Mutational analysis of a nanobody against a carrier domain-containing protein

The target was a carrier domain-containing protein from Actinomycetes.

Target sequence: MDITEVIREFVVTEYLPDTPADELEVDYDLFRNGVVNSLDLLRLISWLKDQFGIPVDELDIVPENFRTVAAIRDFVESALPAPAERTLS

Starting nanobody, numbered sequentially along the chain: QVQLVESGGGVVQPGRSLRLSCAASGFTFSSYIMGWYRQAPGKQRELVAYIFVGGVATRYADSVKGRFTISRDNSKNTMYLQMNSLKPEDTAVYYCARIDLRRKGPDYWGQGTQVTVSS

Folding the sequences together gives this model.
């Protein structure tokens, strides 16, 4: 399962249980639409650590990283090693 | 001390399948992103796939997407690579790697296992 789908399923399961996961657009604003609040960020951050192994205690995390599914995906991908330009030919 | 030991390599005909295993010891396996890399003769080592700590999220190099499947069993401290529809260009030494995100890459490697795809 790719990174975007894992994130989308978590958000729907935890915060939008009446919504099918494929109906949550990756650009849907989770804060503006009241899906998540500031207390939810702690749970989201903990989940990112548990699911992806992101070293959350060593990263500069801001609420904007969690505004959309796409933002969360981009944050996870930014923590990964670069695809290594010379090791992928 | 960290140890990663690959197994399951061999010589196979094009279109066949192989399953690689990586046995890990000396660290908390379930806490680390793990990866498969490969190195063909005369080429640089390249990423094949990552698998995240939860074992659900994965990422693949484009050249293997749809053909290879990475998996892990945290209860057995083992990572796997199922390689289907093998092609001659998949011929390489395959390495198990532990990924350290603080270093943005592998910090420990196995010895490698040879995979040869030839008719």
């Amino acid at each position: 399962m790719d990174i975007t789908e894992v994130i989308r399923e978590f958000v729907v399961t935890e915060y939008l249980p009446d919504t099918p996961a494929d109906e949550l657009e990756v650009d849907y604003d989770l804060f503006r639409n009241g899906v998540v609040n500031s207390l939810d960020l702690l749970r989201l951050i903990s989940w990112l650590k548990d699911q992806f192994g992101i070293p959350v205690d060593e990263l500069d995390i801001v609420p904007e990283n969690f505004r959309t599914v796409a933002a969360i995906r981009d944050f996870v991908e930014s923590a990964l090693p670069a695809p290594a330009e010379r090791t992928l030919s | 001390q960290v140890q990663l030991v690959e197994s399951g390599g061999g010589v196979v005909q094009p279109g066949r399948s192989l399953r690689l295993s990586c046995a890990a010891s000396g660290f908390t396996f379930s806490s680390y992103i793990m990866g498969w890399y490969r190195q063909a003769p005369g080429k640089q080592r390249e990423l094949v796939a990552y698998i995240f700590v939860g074992g659900v999220a994965t990422r693949y190099a484009d050249s293997v997407k749809g053909r290879f499947t990475i998996s892990r069993d945290n209860s057995k401290n083992t990572m796997y690579l199922q390689m289907n529809s093998l092609k001659p260009e998949d011929t390489a030494v395959y390495y198990c790697a532990r990924i350290d995100l603080r270093r943005k890459g592998p910090d420990y490697w196995g010895q490698g296992t040879q995979v040869t795809v030839s008719s």

All structures and binding effects described here were computed rather than measured.

The first design applied F52L+V53A to the starting nanobody, the initial template, and predicted binding went down. In the binder's CDR2, F52 had rested against target I3, F52 and L80, and V53 against target Q51, F52 and G53. The variant could not be placed reliably. Lost hydrophobic contact may have been responsible, although this design did not separate the two mutations.

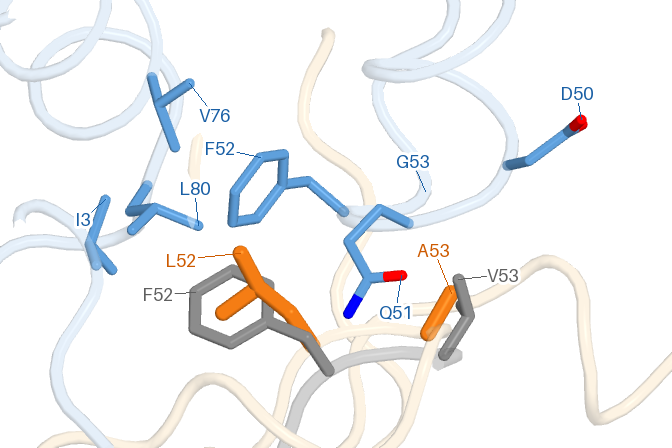
F52L+V53A, with old side chains in gray, new ones in orange and target residues, including I3, F52 and L80, in blue. Dashes in these pictures mark polar contacts in a single prediction; a bond that most other predictions lack is treated as absent in the text.

All told, the Y50V+G105L variant was predicted to bind about as well as the template, which was retained. In CDR2, Y50 had lain against target P81, whereas valine only grazed target L80. Leucine at CDR3 position 105 found no steady partner. Binder K104 gained contact with target A79 while binder V53 lost target Q51, changes that may have offset each other.

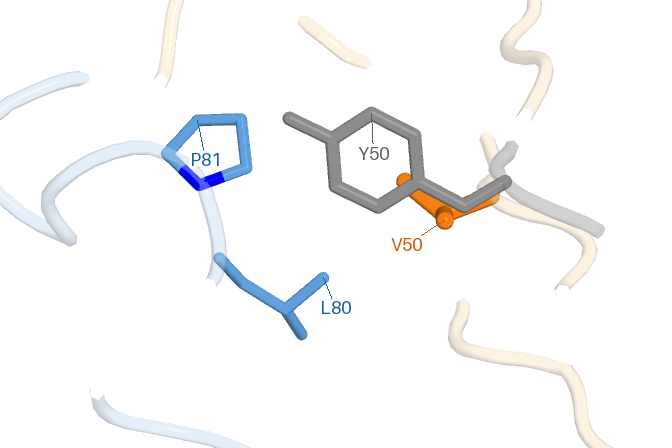
Y50V beside target L80 and P81.

Next to the template, the F52R+K104S variant bound far worse in the prediction. No dependable complex emerged. Arginine brought a charge to the nonpolar patch of target I3, F52 and L80, and serine replaced a CDR3 lysine that had hydrogen-bonded to the backbone of target S78. Either could have been costly.

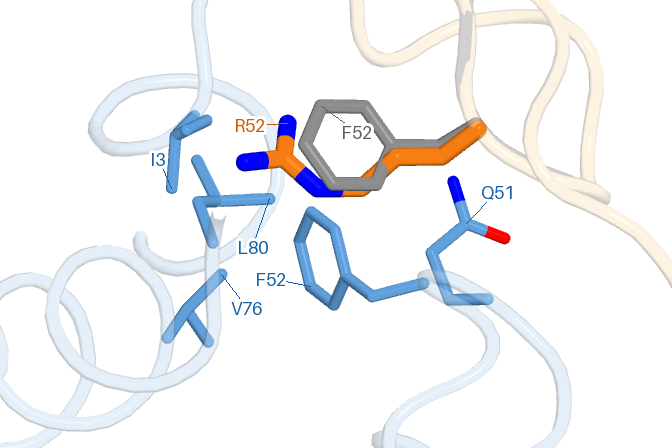
F52R laid onto the template's pose, near target I3, F52 and L80.

With I99F+L101N, both in CDR3, computed binding fell. Binder I99 had contacted target P81, and binder L101 had met target I54, P55 and L80. The variant's placement was uncertain, but a bulky ring or a polar amide may have fitted these nonpolar neighbors poorly.

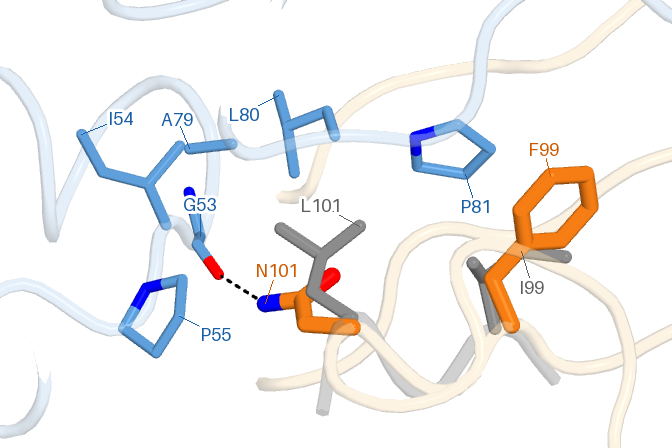
I99F+L101N near target I54, P55, L80 and P81.

According to the structural model, T58W decreased binding. In CDR2, T58 had shared a backbone hydrogen bond with target M1. Such a bond needs no particular side chain, so the indole's bulk was a plausible cause, though there was no reliable structure to confirm it.

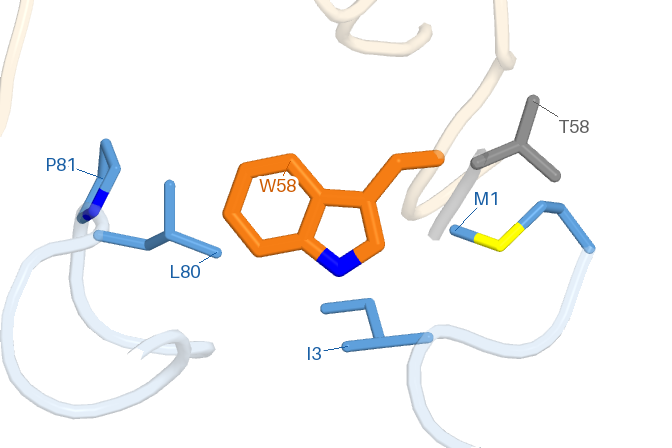
T58W near target M1, I3 and L80.

When the binder underwent T58D+L101G, its complex was predicted to form far more readily, and this design became the template. The binder shifted on the target. Its D58 gave up the bond to target M1 and settled against target I3, despite the nearby like charge of target E77. Its G101 only brushed target P55 and A79, while I33 in CDR1 gained target G53 and L80, and binder V56 moved from target M1 to D2. Removing the leucine may have allowed this new seating, but the pair alone could not establish that.

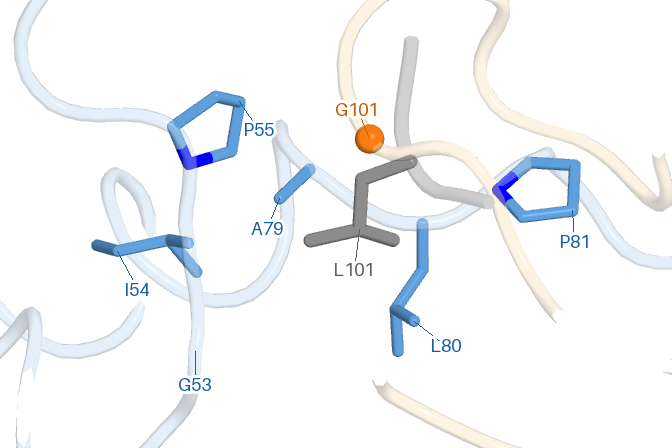
L101G beside target I54, P55, A79 and L80.

When I99R was applied to this template, predicted binding dropped sharply. Binder I99 had no steady target contact in the shifted arrangement, so lost contacts did not explain the result. The variant had no clear binding mode; perhaps a long, charged side chain was hard to accommodate there.

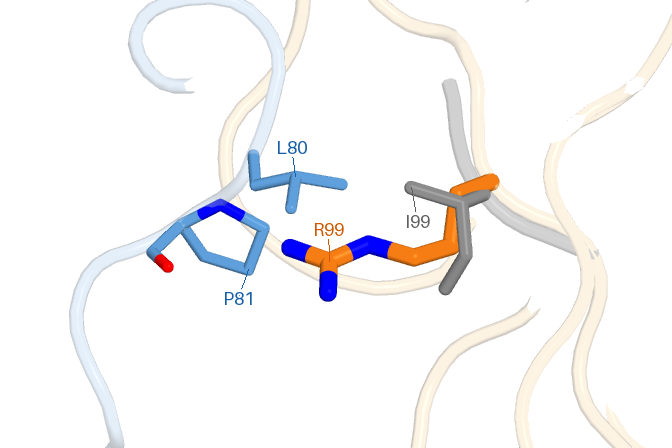
I99R laid onto the template's pose, near target L80 and P81.

Overall, the R59M+G105M variant was expected to bind more strongly, and both mutations were carried forward. In CDR2, R59 had made a salt bridge with target E77 and a hydrogen bond to the backbone of target P81. Methionine exchanged these for packing against target E77, L80 and R86, while binder M105 only skimmed target P81 and E85. In the framework, Y37 gained target R86, and R45 formed a backbone hydrogen bond with target L88. A better hold on the target's C-terminal tail may have outweighed the lost polar bonds.

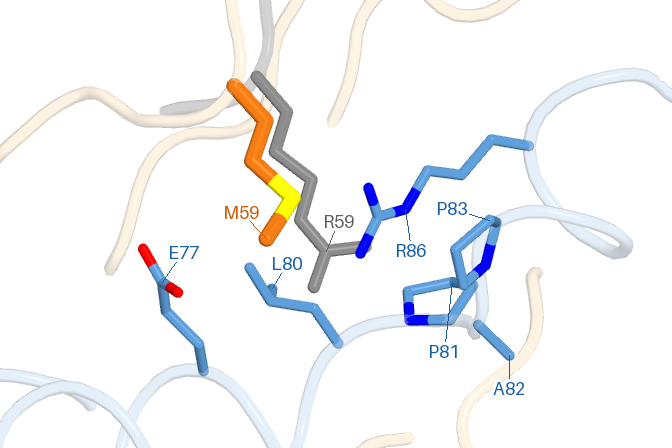
R59M among target E77, L80, P81 and R86.

Compared with that template, D58K+M59E bound far worse in the model, which gave no trustworthy arrangement. Lysine might have been expected to relieve repulsion between binder D58 and target E77. Glutamate, however, put a new negative charge where binder M59 had touched target E77 and L80, a possible reason for the decline.

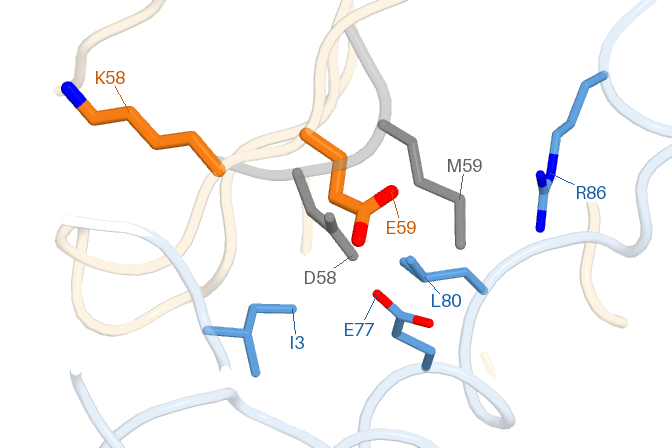
D58K+M59E laid onto the template's pose, near target I3, E77, L80 and R86.

With G101L, computed binding went down steeply. The restored leucine pressed against target P55, but binder Y37, R102 and K104 lost their packing with target R86, P55 and S78, respectively. This reversal isolated the value of glycine and suggested that bulk here bought one local contact at the expense of the wider fit.

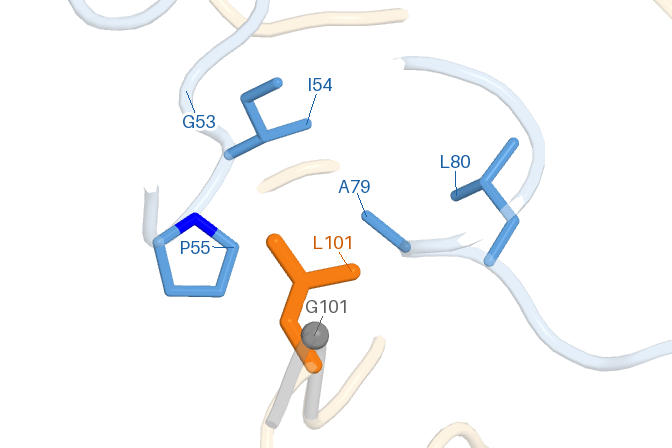
G101L beside target P55, A79 and L80.

The structural model indicated that A57Y greatly decreased binding. This CDR2 alanine had made only glancing contact with target I3, so there was little to lose. The variant could not be positioned with confidence, and crowding by the ring remained an inference.

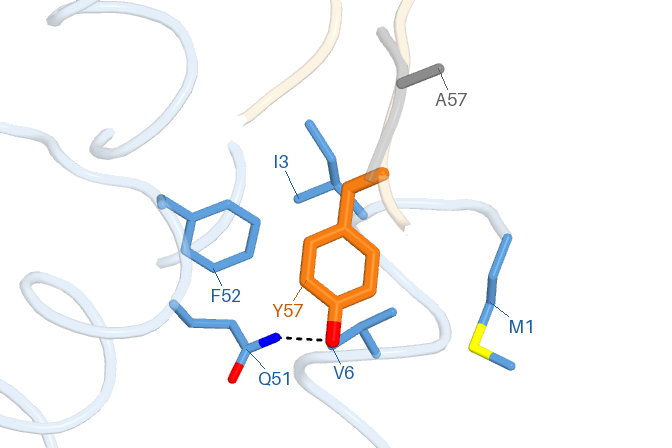
A57Y near target M1, I3, V6 and F52.

After F52I+M105N, the complex was predicted to form far less readily. Its geometry was unresolved. Binder F52 had nestled among target I3, F52, V76 and L80, whereas binder M105 was peripheral. Trading the flat ring for a branched side chain was therefore the likelier cause, although it was not tested alone.

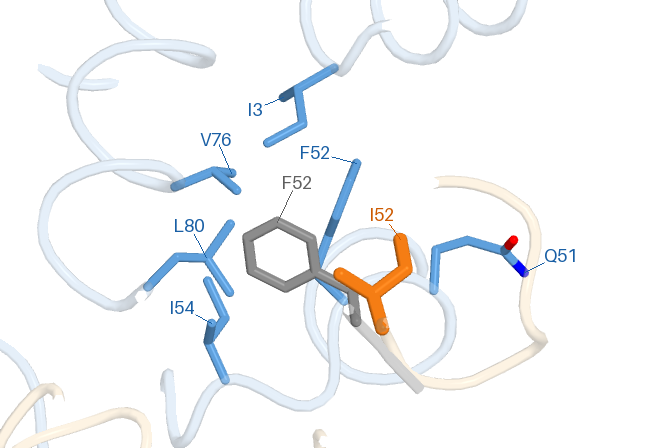
F52I among target I3, F52, V76 and L80.

Introducing Y50I+A57F lowered expected binding by a large margin. No convincing placement was found. The design removed the binder ring that had covered target L80 and P81, and added one at position 57, where tyrosine had already been unfavorable. Both changes may have contributed.

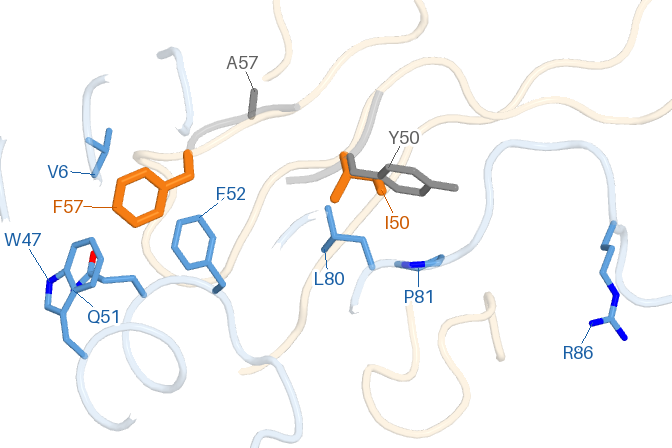
Y50I+A57F near target V6, F52, L80 and P81.

On balance, the F52L+G101I variant was modelled as binding far more weakly. Binder L52 kept target I3, F52 and L80 but lost V76, and binder I101 reached target I54, P55 and L80. Although new contacts appeared elsewhere, framework R45 and L47 lost their backbone hydrogen bonds to target L88 and R86. As with G101L, bulk at position 101 coincided with lost framework contacts on the tail.

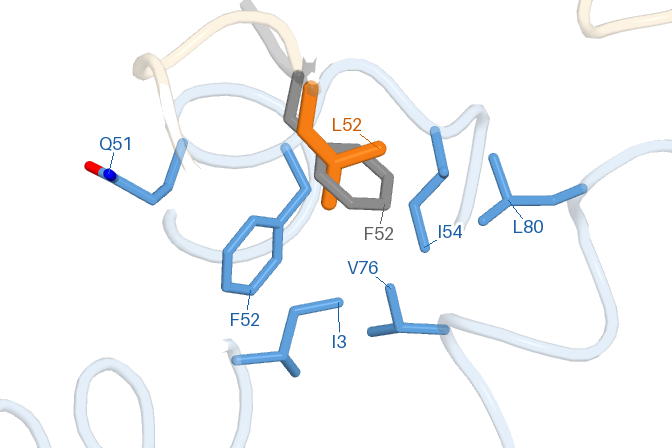
F52L among target I3, F52, V76 and L80.

Set against the template, the V53A variant was predicted to bind better, and it took over as the template. Valine had leaned on target F52 and G53; alanine stayed against target F52 and added a backbone hydrogen bond to it. Binder F52 gained target I54 and binder D58 gained target L80, though some other contacts lapsed. The smaller side chain probably let the backbones approach. This also pointed to F52L as the liability in the first design, albeit on a different template.

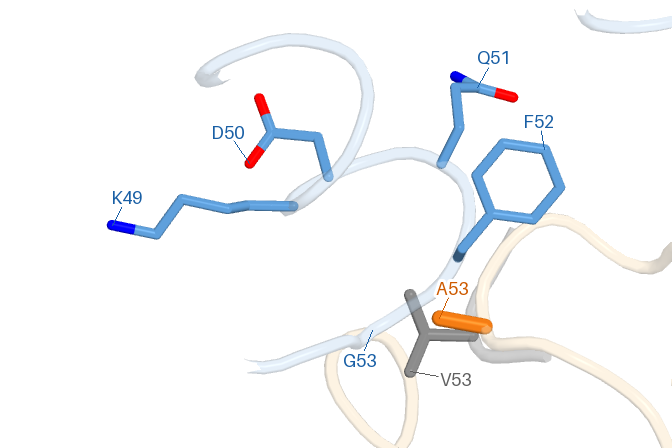
V53A beside target Q51, F52 and G53.

With I33V+M59D, computed binding declined, and the template was kept. Binder I33 had sat against target L80, which the shorter valine only grazed. Binder D59 formed a salt bridge with target R86, but it lost target L80 and lay near the like charge of target E77. Thinner packing and repulsion may have cost more than the bridge returned.

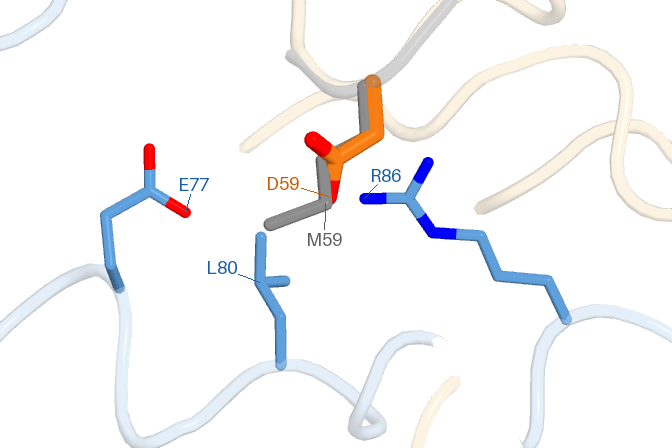
M59D among target E77, L80 and R86.

The best design overall carried V53A+T58D+R59M+L101G+G105M and was predicted to bind far better than the start, with a confidently modelled interface.

Its sequence: QVQLVESGGGVVQPGRSLRLSCAASGFTFSSYIMGWYRQAPGKQRELVAYIFAGGVADMYADSVKGRFTISRDNSKNTMYLQMNSLKPEDTAVYYCARIDGRRKMPDYWGQGTQVTVSS

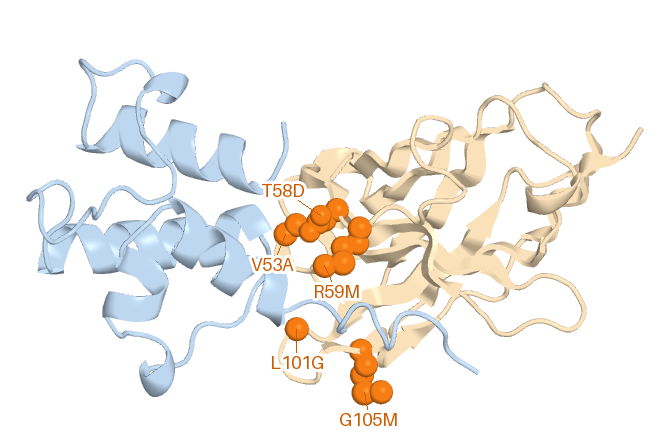
The whole final complex, with the target in pale blue, the binder in pale orange and side chains differing from the start as orange spheres.

The predictions favored a binder centered on an aromatic F52, seated among target I3, F52, I54, V76 and L80, with binder I33, Y50, M59 and I99 supplying nonpolar surface around target L80 and P81. They favored small residues nearby: alanine at binder position 53, whose backbone bonded to target F52, alanine at 57 and glycine at 101. Framework R45 and L47 held the target's tail through backbone hydrogen bonds, while CDR3 R102 and K104 made polar contacts with target D57 and S78. Binder D58 and M105 were retained, but their separate contributions were never established.

The changes to avoid, by these predictions, were bulky side chains at binder positions 57 and 101, tryptophan at 58 and arginine at 99. Paired mutations also argued against replacing binder F52 or placing an acid at 59, beside target E77.